# Tuning a minibinder against a DUF4253 domain

A tryptophan on a β-strand is the landmark of this site on a DUF4253 domain-containing protein from Myxococcaceae. Around it lie a tyrosine, acidic loop residues and a stretch of helix.

Target sequence: MGPDAHVPQRAGVHLPVLLKAGESTPSLVKVTAMSRRWEERYGARVASVQPGIVEWVVERAPKDWDDALALAREQLALTPSDVGTAEQEAAALMRSTTWYLWWD

Starting minibinder, 93 residues: NPLEEFKKLSPAEQRKRIRRILHYVYGKVLQVYLAGPEDKEALKKIAIDFRKEKMPYVDPEAGNLMKKIIRLVDEDDFAKALSALMAKINELA

Backbone model:
Amino acid sequence: MGPDAHVPQRAGVHLPVLLKAGESTPSLVKVTAMSRRWEERYGARVASVQPGIVEWVVERAPKDWDDALALAREQLALTPSDVGTAEQEAAALMRSTTWYLWWD
Amino acid sequence: NPLEEFKKLSPAEQRKRIRRILHYVYGKVLQVYLAGPEDKEALKKIAIDFRKEKMPYVDPEAGNLMKKIIRLVDEDDFAKALSALMAKINELA
Repeated sequence: MGPDAHVPQRAGVHLPVLLKAGESTPSLVKVTAMSRRWEERYGARVASVQPGIVEWVVERAPKDWDDALALAREQLALTPSDVGTAEQEAAALMRSTTWYLWWD
Repeated sequence: NPLEEFKKLSPAEQRKRIRRILHYVYGKVLQVYLAGPEDKEALKKIAIDFRKEKMPYVDPEAGNLMKKIIRLVDEDDFAKALSALMAKINELA
């Protein structure tokens, strides 16, 4: 068990970024910062990783529409998409204990 | 006209756009699967809109997939729906 044993297993949010680079790939700095923020605010933790895909389990959904809309905008800023709107994502986030973030 | 704009895209860009739509639908199926069945109607409307409006005229397989997803969601076969979506996503990579 060397120095690498200090790396948190939940920090595995970096793997999808490292395993897939494309024009929409989020930076590791932004992914790290958002991961910490979302864990603190929503108890969001990585549940599954694939190249360019992160699935999350969430302990606490956003508490109201304004919070959900802000979260949706943060997610779209991190992983931009031309499919779906922030309002559509916010509605889904209000009702979901899982998130699906992806990029290409 | 969204279909006319789609037809102007190169084949590679069309594949990327279809792949992005499939990711979006995958995420919605996953959310219904884990959050509960009361969101089924919203998910089916999304799949119907994509099936009717944009993709079938250029990629019949993606259109047929949307029809299949609607059926599988009605039957509560979410695992099969997720598997079919991811298989197509990987084909279009």

All structures and binding outcomes here are computed, and none has been checked by experiment. Every replacement is in the binder and is made on the template, meaning the best design so far. Target residues are always labelled as such.

## Mutant 1: L30M

Leu30, on helix 2, rests against target Glu55, Thr98 and Tyr100. With methionine, predicted affinity is far lower. No reliable binding mode emerges; perhaps the more flexible chain fits this strand surface poorly.

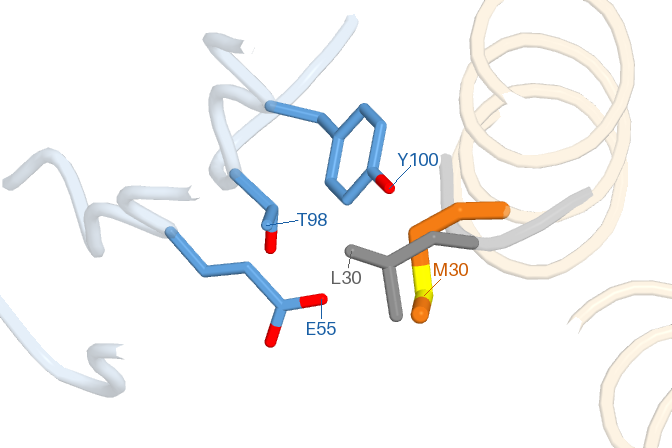
L30M, with the old side chain gray, the new one orange, and target Glu55, Thr98 and Tyr100 blue. Dashes in these pictures mark polar contacts in a single prediction; only those that persist from model to model count as bonds in the text.

## Mutant 2: R19K

Arg19, on helix 2, sits near the like charge of target Lys20. The mutant underperforms in silico. Its placement is uncertain, and with the charge preserved, the contacts offer no explanation.

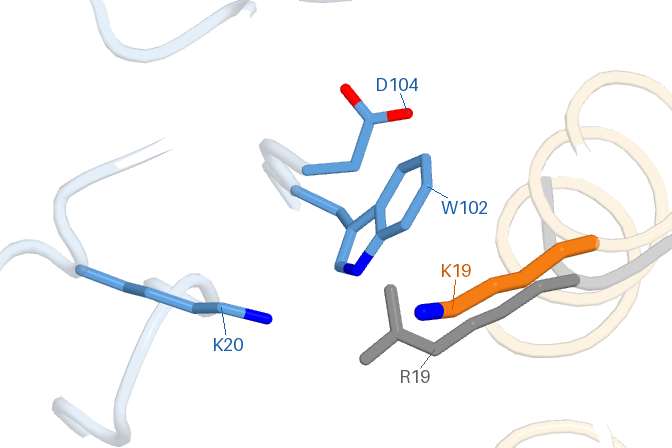
R19K near target Lys20, Trp102 and Asp104.

## Mutant 3: Y26F

Tyr26, on helix 2, leans on target Tyr100. Removing its hydroxyl is predicted to be very harmful. No convincing complex forms, so the hydroxyl may matter in this template, though the contacts do not show why.

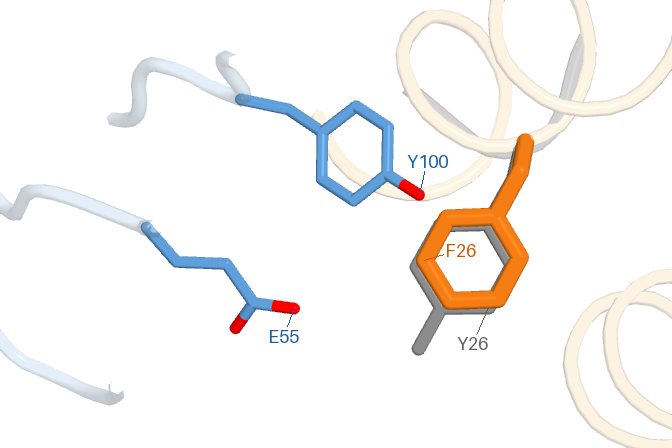
Y26F beside target Glu55 and Tyr100.

## Mutant 4: R17P

Arg17 forms a salt bridge with target Asp82 and hydrogen-bonds to its backbone. Predicted affinity decreases sharply. Docking becomes unreliable, plausibly because proline removes both interactions and strains helix 2.

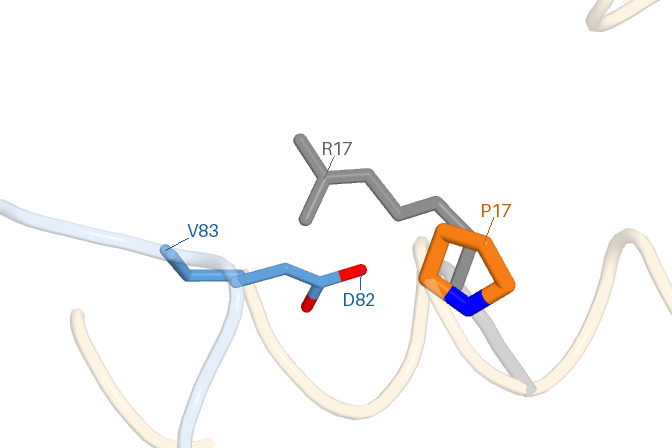
R17P overlaid on the template pose, by target Asp82 and Val83.

## Mutant 5: R17Q, R19K, L30F, E38D

Arg17 holds target Asp82, Arg19 neighbours target Lys20, Leu30 covers the strands, and Glu38 on helix 3 grazes target Arg95. Predicted affinity is lower. Phe30 keeps target Glu55 and Thr98 but loses target Tyr100, and the other new residues make no lasting contact. These losses may outweigh a new hydrogen bond from Tyr26 to target Glu55.

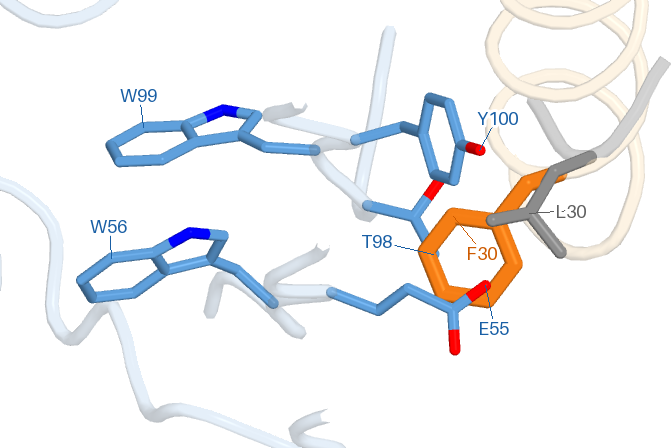
L30F against target Glu55, Thr98 and Tyr100.

## Mutant 6: K16R, R20K, Y26E, K28R

Along helix 2, Lys16 pairs with target Glu23, Arg20 with target Asp82 and Asp104, and Lys28 with target Glu89, while Tyr26 meets target Tyr100. This set underperforms badly in silico. It finds no definite orientation; one possible cause is repulsion between Glu26 and target Glu55.

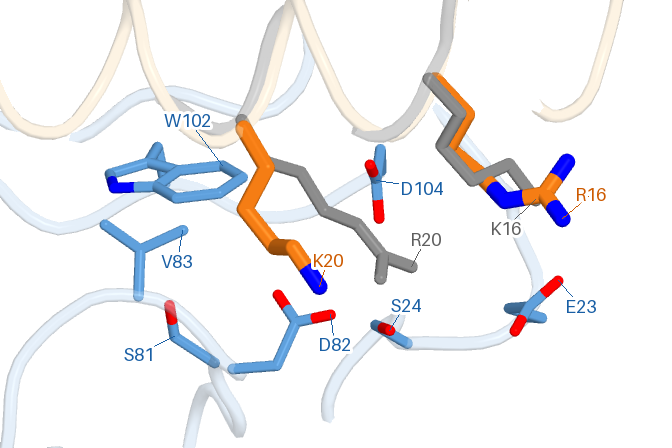
R20K and K16R overlaid on the template pose, near target Glu23, Asp82 and Asp104.

## Mutant 7: Y24F

Tyr24, on helix 2, lies against target loop residues Val83 and Gly84. Predicted affinity increases, and this mutant becomes the template. Phe24 keeps both contacts and adds target Gln88, suggesting that the ring settles better without a hydroxyl to desolvate. Elsewhere, Arg19 leaves the vicinity of target Lys20, and His23 loses its packing against target Tyr100.

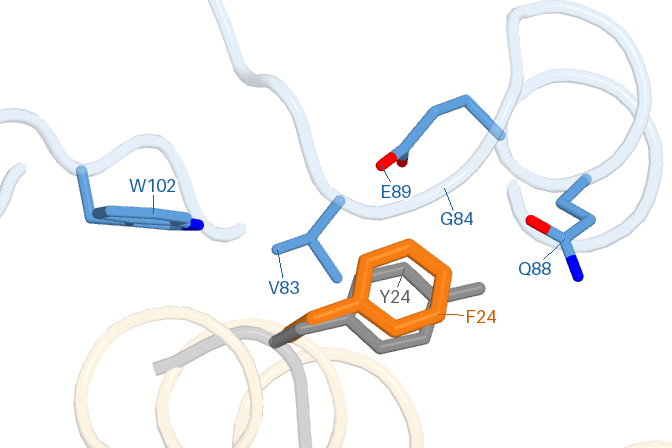
Y24F beside target Val83, Gly84 and Gln88.

## Mutant 8: R17N, H23Y, F24Y, G27W

Arg17 and Phe24 engage the target's Asp82–Gly84 loop. His23 touches target Ile53 and Trp102 and hydrogen-bonds to target Tyr100, which Gly27 just brushes. Together the replacements are predicted to be very harmful. The complex is poorly defined, and tryptophan may simply lack room where glycine faces the strand.

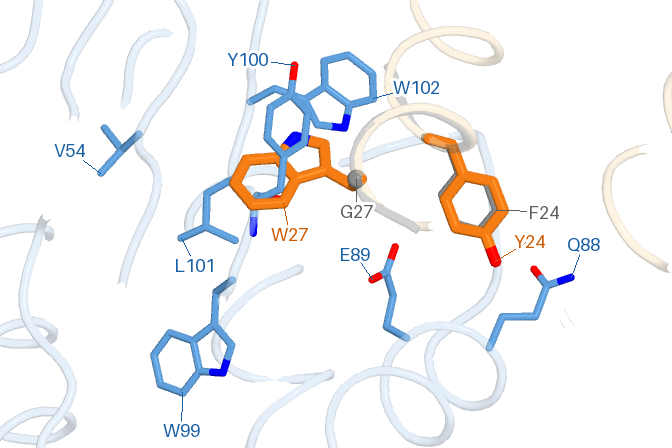
F24Y and G27W overlaid on the template pose, near target Gln88, Tyr100 and Trp102.

## Mutant 9: L34A

Leu34, late in helix 2, contacts target Thr98 and makes a backbone hydrogen bond to target Thr97. Alanine is predicted to be harmless but brings no gain, so the template stays. Ala34 still reaches target Thr98, implying that the extra bulk is dispensable.

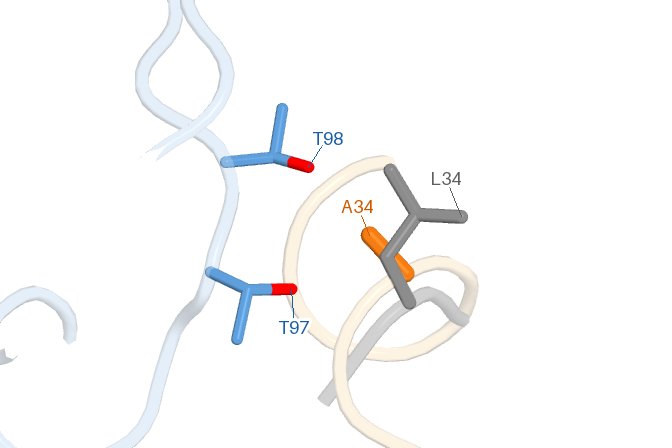
L34A next to target Thr97 and Thr98.

## Mutant 10: R17L, R20H, G27W, L30D

Both arginines pair with target Asp82, while Gly27 and Leu30 face target Tyr100. Predicted affinity decreases steeply, and the binder cannot be placed reliably. Lost salt bridges, crowding at position 27 and an acid beside target Glu55 could all contribute.

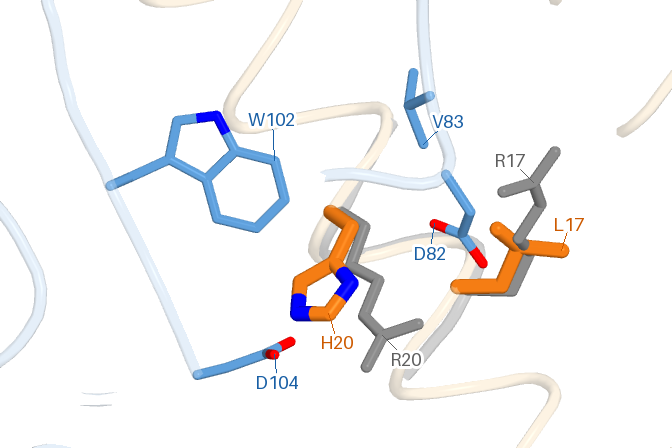
R20H and R17L overlaid on the template pose, by target Asp82, Trp102 and Asp104.

## Mutant 11: R17L, R20Y, H23V, A35S

The arginines engage the target's acidic loops, His23 bonds to target Tyr100, and loop residue Ala35 skims target Arg95 through Thr97. In silico, the mutant underperforms by a wide margin. No clear binding mode survives, probably because several polar anchors go at once.

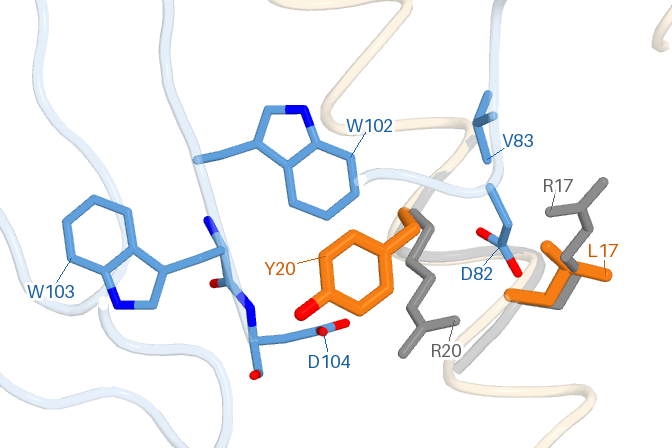
R20Y and R17L overlaid on the template pose, by target Asp82, Trp102 and Asp104.

## Mutant 12: R20K

Arg20 bridges target Asp82 and Asp104 while lying on target Trp102. With lysine, predicted affinity is much lower. Lys20 still touches the tryptophan but makes neither salt bridge. Charge alone seems insufficient: arginine's broad guanidinium group can span two carboxylates more readily than a single amine can.

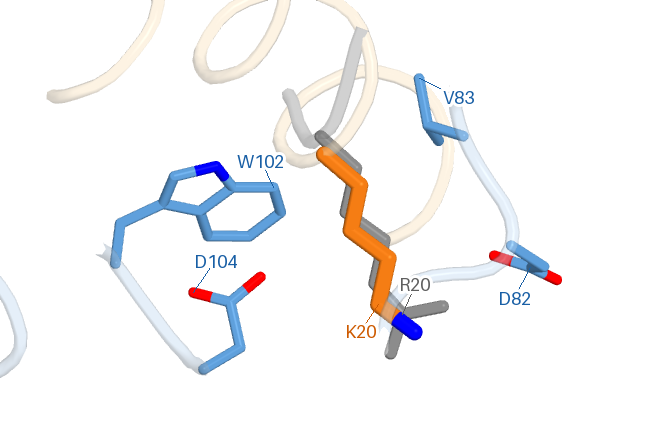
R20K among target Asp82, Trp102 and Asp104.

## Mutant 13: R19T, R20K, H23M, Y26I

In this template, Arg19 joins Arg20 in pairing with target Asp104, and His23 and Tyr26 both meet target Tyr100. The combination is predicted to be severely harmful. Its geometry is unresolved; R20K might suffice as a cause, leaving the other replacements hard to judge.

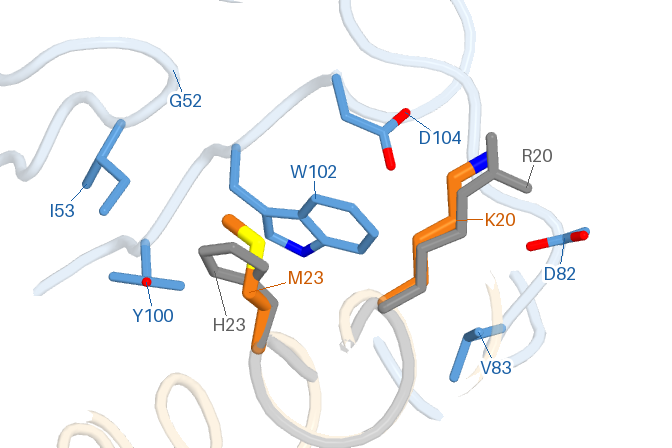
R20K and H23M overlaid on the template pose, near target Ile53, Asp82, Tyr100 and Trp102.

## Mutant 14: R17Q, R20K, G27A, K28E

Arg17 and Arg20 share target Asp82, Gly27 grazes target Tyr100, and Lys28 contacts target Glu89 and Ala92. Predicted affinity is far lower, with no dependable docking. Besides the likely cost of R20K, Glu28 may repel target Glu89.

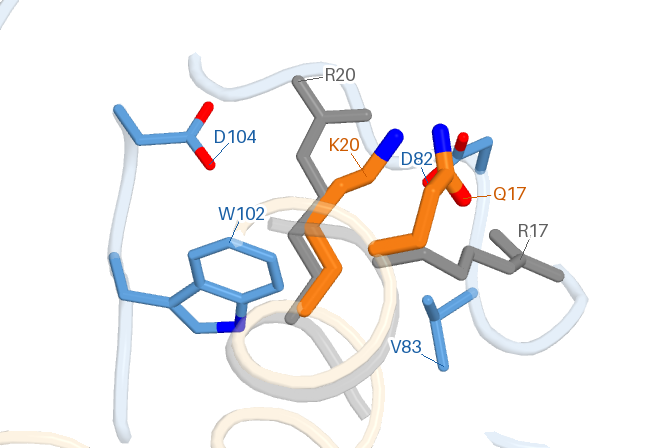
R20K and R17Q overlaid on the template pose, by target Asp82, Trp102 and Asp104.

## Mutant 15: H23M, Y26I, D39E, F50V

His23 and Tyr26 contact target Tyr100. On helix 3, Asp39 pairs with target Arg95 and Phe50 touches target Val83. The mutant underperforms heavily in silico. It has no settled placement, perhaps because losing three rings strips away too much packing.

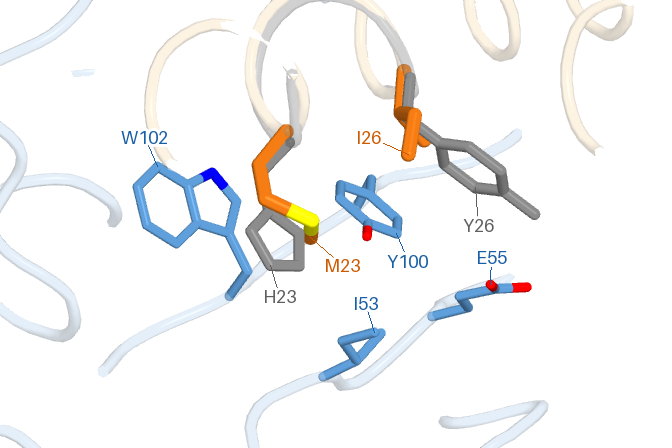
H23M and Y26I overlaid on the template pose, near target Ile53, Tyr100 and Trp102.

## Mutant 16: R20K, F24K, K28Y, E38G

Arg20 spans the two target aspartates, Phe24 covers target Val83, Lys28 pairs with target Glu89, and Glu38 brushes target Arg95. Predicted affinity decreases. Lys20 bridges only to target Asp82, while Lys24 takes over the salt bridge to target Glu89. Tyr28 hydrogen-bonds to that glutamate and rests on target Ala92. Gln31 and Ala35 gain contacts, but these may not repay the lost bridges from position 20 to target Asp104 and from Asp39 to target Arg95.

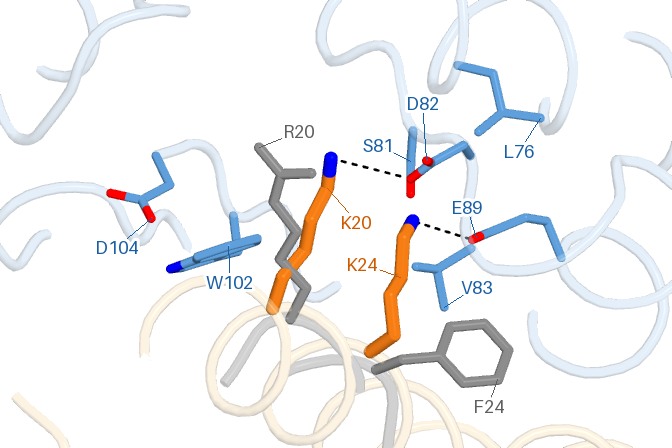
R20K and F24K among target Asp82, Val83, Glu89 and Trp102.

## Mutant 17: K16L, R17H, Q31I, E38F

Lys16 and Glu38 lightly touch target Asp104 and Arg95 respectively, Arg17 holds target Asp82, and Gln31 on helix 2 meets target Ser96. The set is predicted to be strongly harmful. Leu16 now lies against target Asp104, but His17 and Ile31 make only glancing contact, and Phe38 has no stable partner. A looser hold on both target loops is a plausible cause.

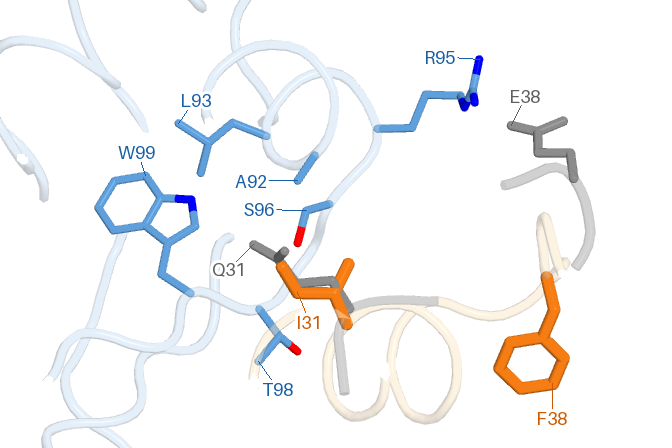
Q31I and E38F near target Ala92, Arg95 and Ser96.

## Mutant 18: K28F, Q31N, F50Y, K67R

Lys28 contacts target Glu89 and Ala92, Gln31 meets target Ser96, and Phe50 touches target Val83. Lys67, on helix 4, has no consistent target partner. This mutant greatly outperforms the template in silico and takes its place.

Phe28 trades the salt bridge for packing against target Gln88 and Ala92, where alanine's small side chain probably leaves room for a ring. The shorter Asn31 hydrogen-bonds to target Ser96. Tyr50 hydrogen-bonds to the backbone of target Val83 and leans on target Gln88, while Arg67 stays unengaged. Arg20, His23 and Phe24 also gain packing. The whole face appears better seated, though no single replacement can take the credit.

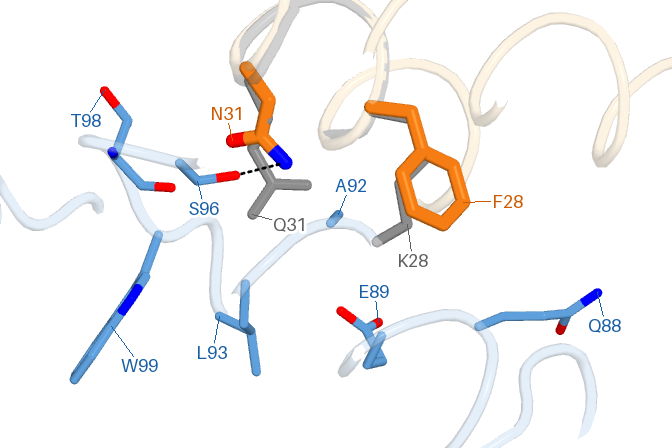
Q31N and K28F beside target Gln88, Glu89, Ala92 and Ser96.

## Mutant 19: R17L, F24K, Y26F, N31Q

Arg17 now only skims target Asp82 and Val83. Phe24 nestles among target Ser81, Val83, Gly84, Glu89 and Trp102, Tyr26 touches target Tyr100, and Asn31 bonds to target Ser96. Predicted affinity is essentially unchanged, and the template is kept.

Lys24 lies along target Val83 and Trp102 and pairs with target Glu89. Phe26 retains its ring contact, Gln31 bonds to target Ser96 and the backbone of target Thr98, and Leu17 remains peripheral. Y26F, very costly alone in mutant 3, is tolerated here, possibly because other contacts compensate.

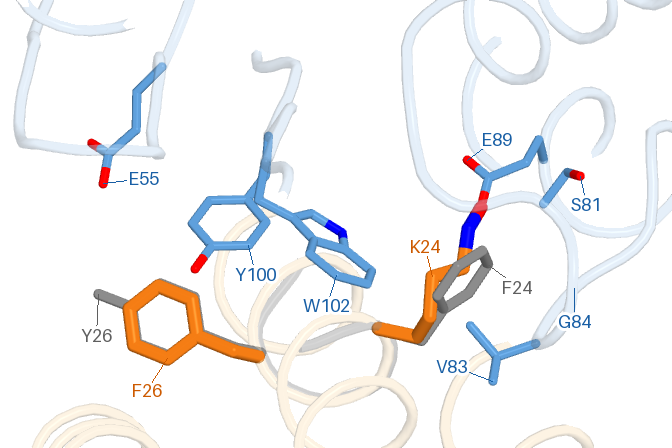
F24K and Y26F near target Val83, Glu89, Tyr100 and Trp102.

## What the predictions favor

The best design is mutant 18, which carries Y24F, K28F, Q31N, F50Y and K67R and has far higher predicted affinity than the start.

Final sequence: NPLEEFKKLSPAEQRKRIRRILHFVYGFVLNVYLAGPEDKEALKKIAIDYRKEKMPYVDPEAGNLMRKIIRLVDEDDFAKALSALMAKINELA

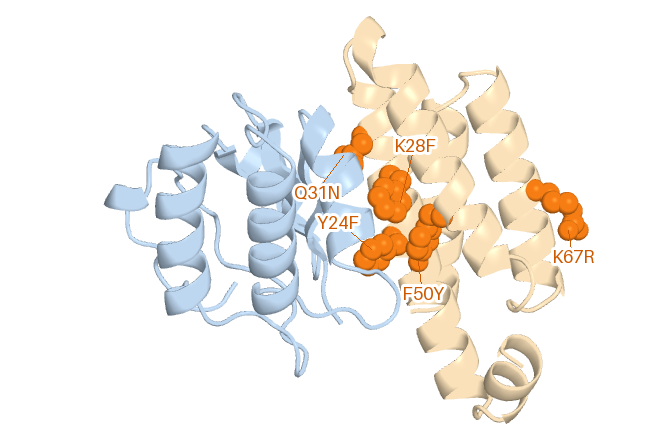
The final complex, with the target pale blue, the binder pale orange and the replaced side chains as orange spheres.

Helix 2 carries most of the modelled interface. The clearest preferences are arginine at 20, spanning target Asp82 and Asp104 beside target Trp102, and phenylalanine over tyrosine at 24. The predictions also favor keeping His23, a ring at 26 and Leu30 against the target's strands. Phe28, Asn31 and Tyr50 are favored as a group, combining packing on the target's helix with hydrogen bonds to its loops. On helix 3, the unvaried Leu43 and Ile46 add nonpolar cover for target Ala92. Position 34 can be small.

The predictions argue against lysine at 19 or 20, proline at 17 and methionine at 30. Bulk at 27 and acids at 26, 28 or 30 also look best avoided, although these appear only alongside other replacements.